# Mutations in a minibinder against a gamma-glutamylcyclotransferase

The starting design is a 78-residue minibinder that rests its second and third helices against a gamma-glutamylcyclotransferase from Physalacriaceae. All structures and binding effects here are computed rather than measured, and may be mistaken.

Target: MTEIATFYFAYGSNLWREQMNLRCPENNFLGVGLLKEWRWFINKRGYANVVPSKEAGDDVYGFLYKINTKDEDVLDVYEGVPTSYQKKILPVTLLRTDGKDDKIIHCLVYVDTERVLDSIPKDEYIERMNKGITDAVKEGVPKDYIDKYLRQYIPDEH

Starting design: GSARLERRSREALDAFTDPFEARAALLAVAYAIRALRSRGRSRRRYRRYFRSRLRRASRVLDPSNPAARRILRELRQQ

Predicted starting complex, target first:
Amino acid sequence: MTEIATFYFAYGSNLWREQMNLRCPENNFLGVGLLKEWRWFINKRGYANVVPSKEAGDDVYGFLYKINTKDEDVLDVYEGVPTSYQKKILPVTLLRTDGKDDKIIHCLVYVDTERVLDSIPKDEYIERMNKGITDAVKEGVPKDYIDKYLRQYIPDEH
Amino acid sequence: GSARLERRSREALDAFTDPFEARAALLAVAYAIRALRSRGRSRRRYRRYFRSRLRRASRVLDPSNPAARRILRELRQQ
């Protein structure tokens, strides 16, 4: 039986593949994606968010997952939809490592459109983001991106 | 303590026009405040985070900017 699939772009703690596998057990990891002309930050709720940005070089790296309807429903609960995050469909570039051209995929992205001011992360989120950063670097997210954007907010816990 | 740091920092933080400088300064202040509001092991951890953010802010902030000099002066007293 074919279920309707959603492409989901993760840029926060669901970069931690173990967490994603627990939340969305039927996810299929597709690779590293790029959300162009957006900026990553921590908002006043103490969690990752993204906002549109016209600053040169502001792009967001993350993971693309293919998820089914059941997993999306669970994810919506974790993301506190619609109060904490709102659902958007945005073009994300899937970065290919197999020699084929990059591909634009329209992805679900959770965005907090109300709390757009910068803050520092909740204590428990620092640990989860560090695990996510480890997985992101392993999958090829550039360390320069991590250092420039994520490490501004997320201390390394070595 | 933390109320004094917050008050003394507010004017300088509002004066930044470069968003990268503003964020670097704001985050260093925020970690300093969280450290001041923490105790025991948490305080030691947040002081470590604050020192890391201060080092980063020192690299990002333009020393010719009066707001940058003011913020760094305040933070280095913590």

On helix 2, Phe20 lies against the target's Lys148, Leu27 against its Gln152 and Tyr153, and Ala30, Tyr31 and Arg34 around its Ile120. On helix 3, Arg45 and Tyr46 meet the target's Asp123, Tyr49 covers its Ile126 and Pro155, and Arg53 and Arg56 reach its helix carrying Asp147 and Arg151.

Each variant is compared with the template, the best design up to that point.

## R53Q

Arg53 hydrogen-bonds to the backbone of the target's Arg151. With R53Q, the complex is predicted to be looser than with the template. Gln53 rests on the target's Pro155 but misses that hydrogen bond, which may explain the loss.

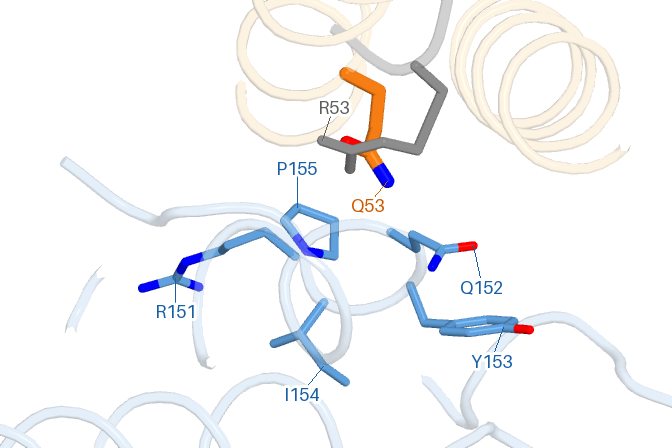
R53Q near the target's Arg151 and Pro155, with the old side chain gray, the new one orange and target residues blue. Only one of the repeated predictions is pictured each time, with dashes for its possible hydrogen bonds; some don't hold up in repeat predictions, and the text doesn't count them.

## R23P

Arg23 lies against the target's Asp118 and its like-charged Arg39. Modelling R23P suggests essentially unchanged binding. Pro23 touches the target's Gln152 and Tyr153 instead, and relief of repulsion may offset proline's usual cost to a helix. The template stays.

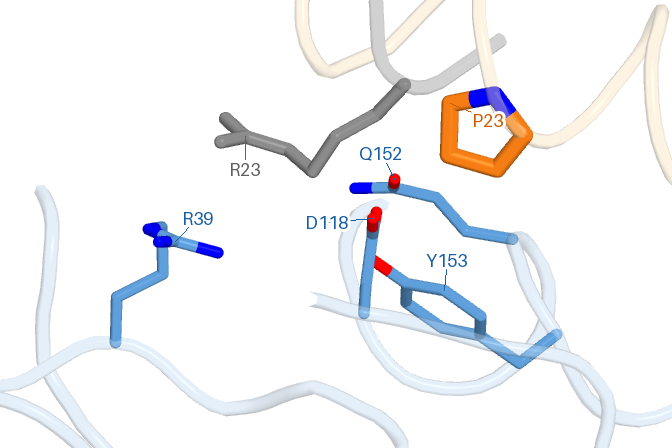
R23P with the target's Arg39, Asp118, Gln152 and Tyr153.

## A24H and A30M

Ala24 grazes the target's Gln152, and Ala30 sits against its Ile120. Together, A24H and A30M give a much poorer predicted binder, with no reliable placement on the target. Larger side chains may crowd the interface, but neither mutation can be blamed individually.

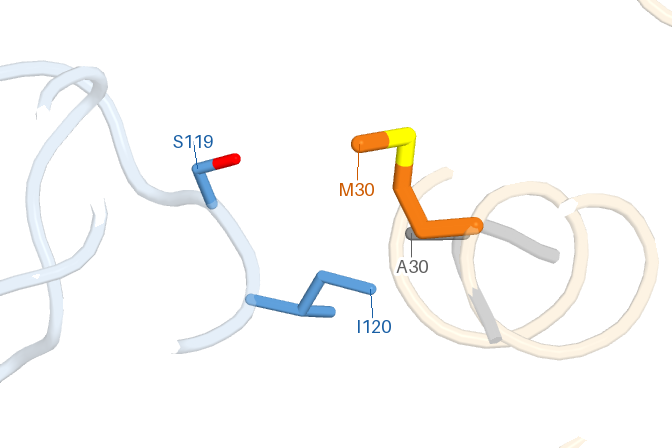
A30M with the target's Ser119 and Ile120.

## L26D

Leu26 only brushes the target's Asp118. The predicted effect of L26D is much weaker binding. Asp26 finds no lasting partner, and the binder's Ala30 and Arg34 lose contacts with the target's Ile120–Pro121 loop. A carboxylate near Asp118 is plausibly repelled.

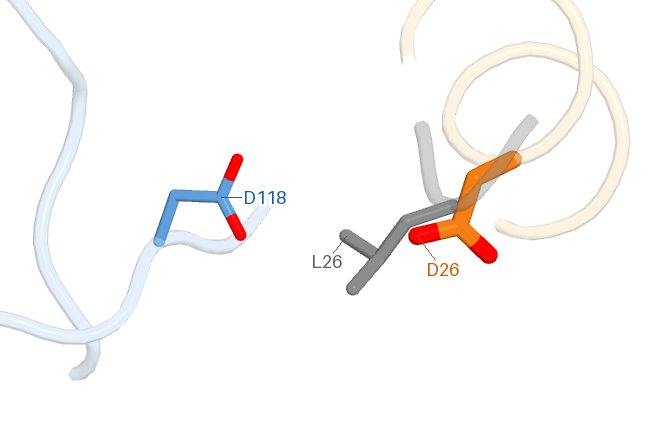
L26D with the target's Asp118.

## R34K

Arg34 leans on the target's Ile120 and hydrogen-bonds to its Pro121 backbone. The computed verdict on R34K is an impaired binder. Lys34 hardly reaches Ile120 and loses the bond, suggesting that arginine's longer reach and broad guanidinium matter beyond charge.

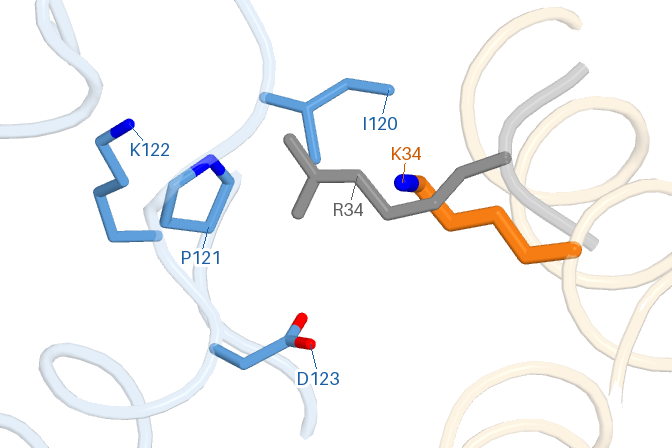
R34K with the target's Ile120, Pro121 and Asp123.

## S52R

Ser52 has no consistent contact with the target. S52R is predicted to enhance affinity and becomes the template. Arg52 forms a salt bridge with the target's Asp156, probably helping by bringing positive charge to an acidic loop. The binder also shifts, and its Arg45 loses the bridge to the target's Asp123.

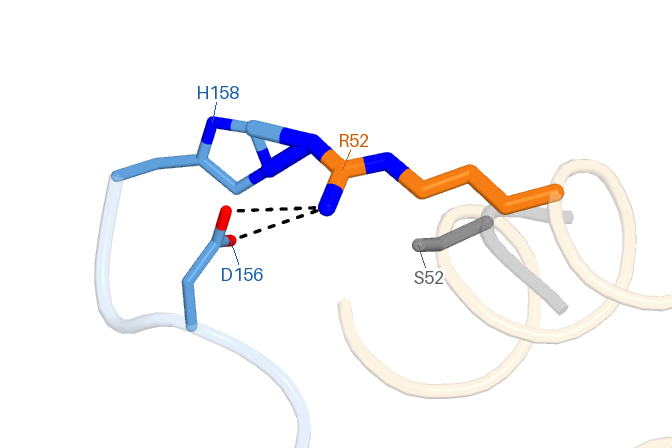
S52R with the target's Asp156 and His158.

## R56Y

Arg56 initially paired with the target's Asp147, but has no stable partner in the shifted template. The complex bearing R56Y is predicted to be about as tight as before. Tyr56 also stays disengaged, which probably explains the indifference. The template is kept.

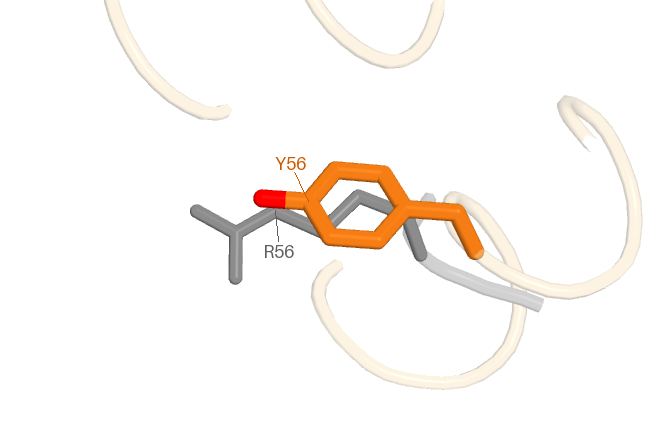
R56Y, with no target residue near enough to be drawn.

## Y31F and R56Y

Tyr31 contacts the target's Ile120 and Pro155 and hydrogen-bonds to its Tyr153 backbone, while Arg56 is free. Modelling Y31F with R56Y suggests better binding, and both enter the template.

Phe31 keeps the nonpolar contacts without the hydrogen bond, and Tyr56 just brushes the target's Gln152. Since R56Y alone looks neutral, Y31F appears to make the difference, at least alongside Tyr56. The hydroxyl may cost more to bury than its bond repays.

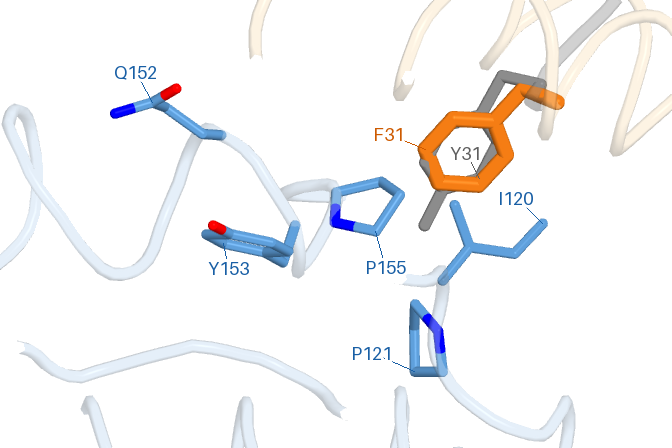
Y31F with the target's Ile120, Tyr153 and Pro155.

## F31Q

Phe31 spans the target's Ile120 and Pro155. F31Q yields a far poorer predicted binder than the template. Gln31 keeps Ile120 but loses Pro155, so a flexible polar side chain seems a poor substitute for a ring on this hydrophobic patch.

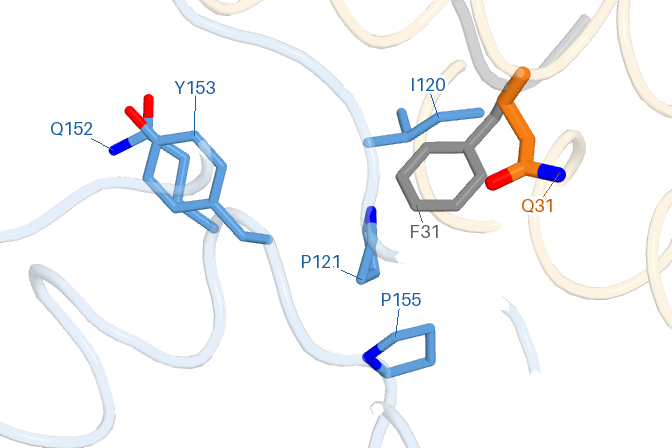
F31Q with the target's Ile120 and Pro155.

## R53Q on the current template

Arg53 now only skims the target's Arg151 and Gln152. The predicted effect of R53Q here is stronger binding, and it joins the template.

Gln53 hydrogen-bonds to the backbone of both residues and rests on the target's Pro155. The binder's Phe20 and Phe31 also gain contacts. The same mutation scored worse in the starting design, where it removed a hydrogen bond. The altered pose probably now puts the backbone within reach of the shorter amide.

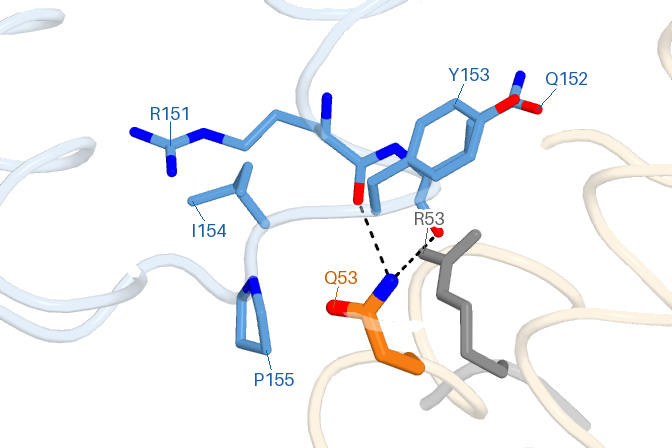
R53Q with the target's Arg151, Gln152 and Pro155.

## Y56Q

In this template, Tyr56 lies along the target's Asp147, Arg151 and Gln152 and hydrogen-bonds to its Asp147 and Lys148 backbone. The computed verdict on Y56Q is a severely impaired binder. Gln56 retains only the Asp147 hydrogen bond and the Arg151 contact, and the binder's Arg59 loses its salt bridge to Asp147. Once seated on this helix, the broad ring seems hard to replace.

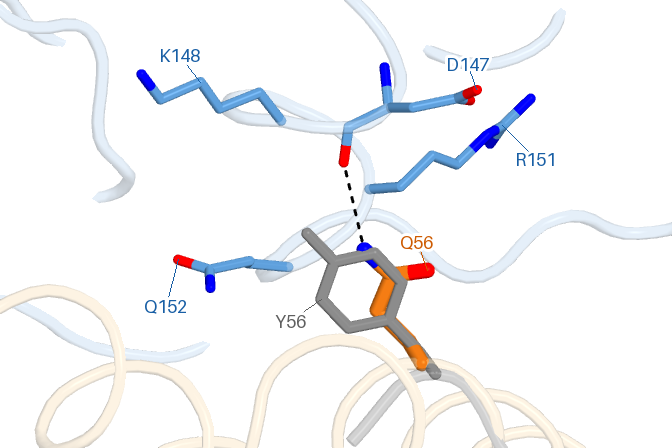
Y56Q with the target's Asp147, Lys148, Arg151 and Gln152.

## R59E

Arg59 forms a salt bridge with the target's Asp147. R59E is predicted to reduce affinity. Glu59 has no steady partner, and the binder's Phe20 leaves the target's Lys148 and Gln152. Losing the ion pair may loosen this end of the interface.

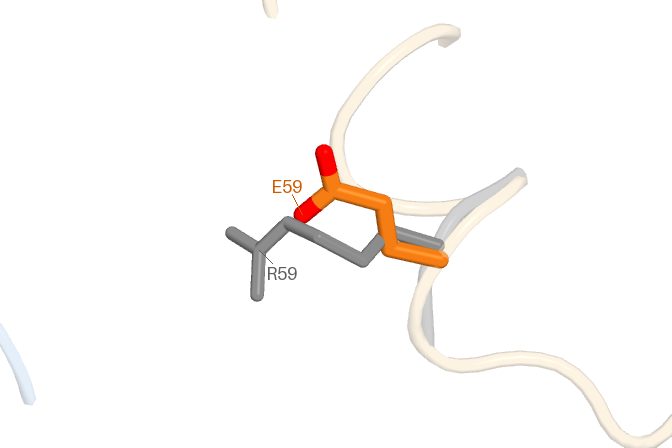
R59E, with the old binder overlaid on the new pose and no target residue near enough to be drawn.

## R59Q

Here a neutral amide replaces the same arginine that pairs with the target's Asp147. With R59Q, the complex is predicted to be much looser than with the template. Gln59 is also disengaged, which points to the missing salt bridge, rather than repulsion, as the shared problem. The contacts do not clearly explain why glutamine fares worse than glutamate.

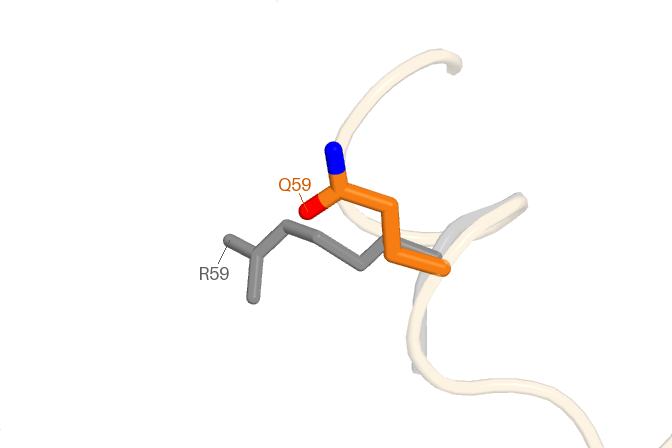
R59Q, with the old binder overlaid on the new pose and no target residue within drawing range.

## F20S

Phe20 rests on the target's Lys148 and Gln152. Modelling F20S suggests poorer binding. Ser20 is probably too small to reach them, and the binder's Gln53 also loses its hydrogen bond to the target's Arg151.

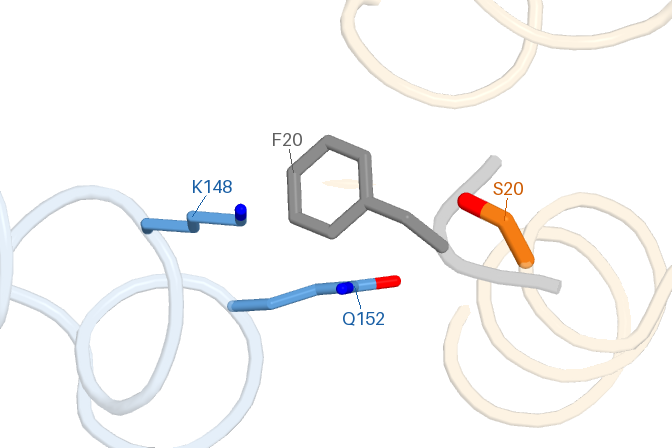
F20S with the target's Lys148 and Gln152.

## F20L

This mutation puts an aliphatic side chain where Phe20 meets the target's Lys148 and Gln152. F20L gives a much poorer predicted binder. Leu20 holds neither contact, so the ring's reach and flat face seem to matter beyond hydrophobicity. Why leucine does worse than serine is unclear.

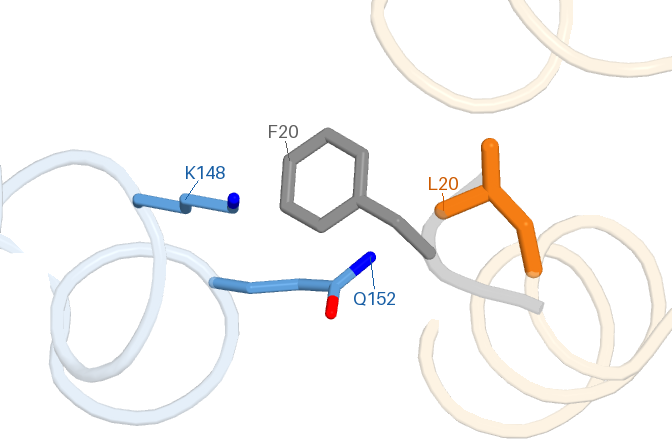
F20L with the target's Lys148 and Gln152.

## R23E and F31Y

Arg23 sits against the target's Arg39, and Phe31 among its Ile120, Pro121, Tyr153 and Pro155. The predicted effect of R23E with F31Y is much weaker binding, and no dependable pose emerges. Glu23 might complement Arg39 but could be repelled by the target's Asp118, while Tyr31 returns a hydroxyl to a largely nonpolar site. Their effects cannot be separated.

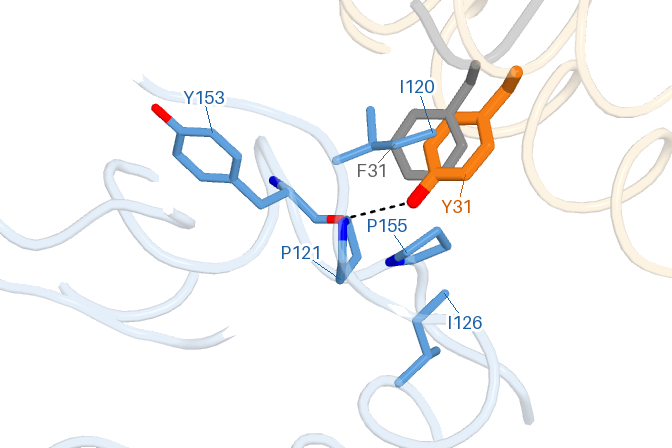
F31Y with the target's Ile120, Pro121, Tyr153 and Pro155.

## L27Y and R48K

Leu27 fits against the target's Ser119, Gln152 and Tyr153, while Arg48 has no regular contact. The computed verdict on L27Y with R48K is a severely impaired binder that finds no convincing position. Crowding by Tyr27 is plausible, but neither mutation is tested alone.

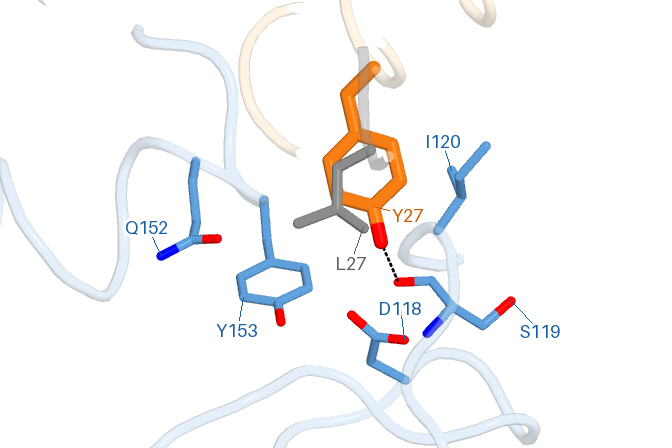
L27Y with the target's Ser119, Gln152 and Tyr153.

## The resulting design

The best design carries Y31F, S52R, R53Q and R56Y. It is predicted to bind far better than the starting design, with a confidently modelled interface.

Final design: GSARLERRSREALDAFTDPFEARAALLAVAFAIRALRSRGRSRRRYRRYFRRQLRYASRVLDPSNPAARRILRELRQQ

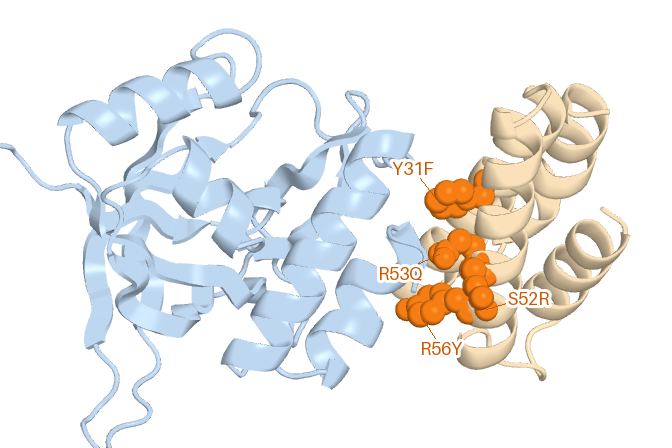
The final complex, with the target pale blue, the binder pale orange and the side chains that differ from the start as orange spheres.

## What this target wants from a binder

The predictions favor an interface carried by aromatic rings: Phe31 on the target's Ile120–Pro155 patch, Phe20 on its Lys148 and Gln152, and Tyr56 along its Asp147–Gln152 helix. Leu27 and Tyr49 add packing, though neither is varied alone.

Around these, they favor Gln53 bonding to the target's backbone, Arg59 pairing with its Asp147, and Arg34 over lysine beside its Ile120. Arginine is also preferred to serine at binder position 52, although it ends up against the target's Pro155 without its earlier salt bridge.

The models argue against aspartate at binder position 26, glutamine at 31 or 56, serine or leucine at 20, and loss of the positive charge at 59. Bulkier residues at 24, 27 and 30 are suspect, but only from paired mutations. The preferences for Gln53 and Tyr56 appear only in the later poses, so both positions deserve another look whenever the binder shifts.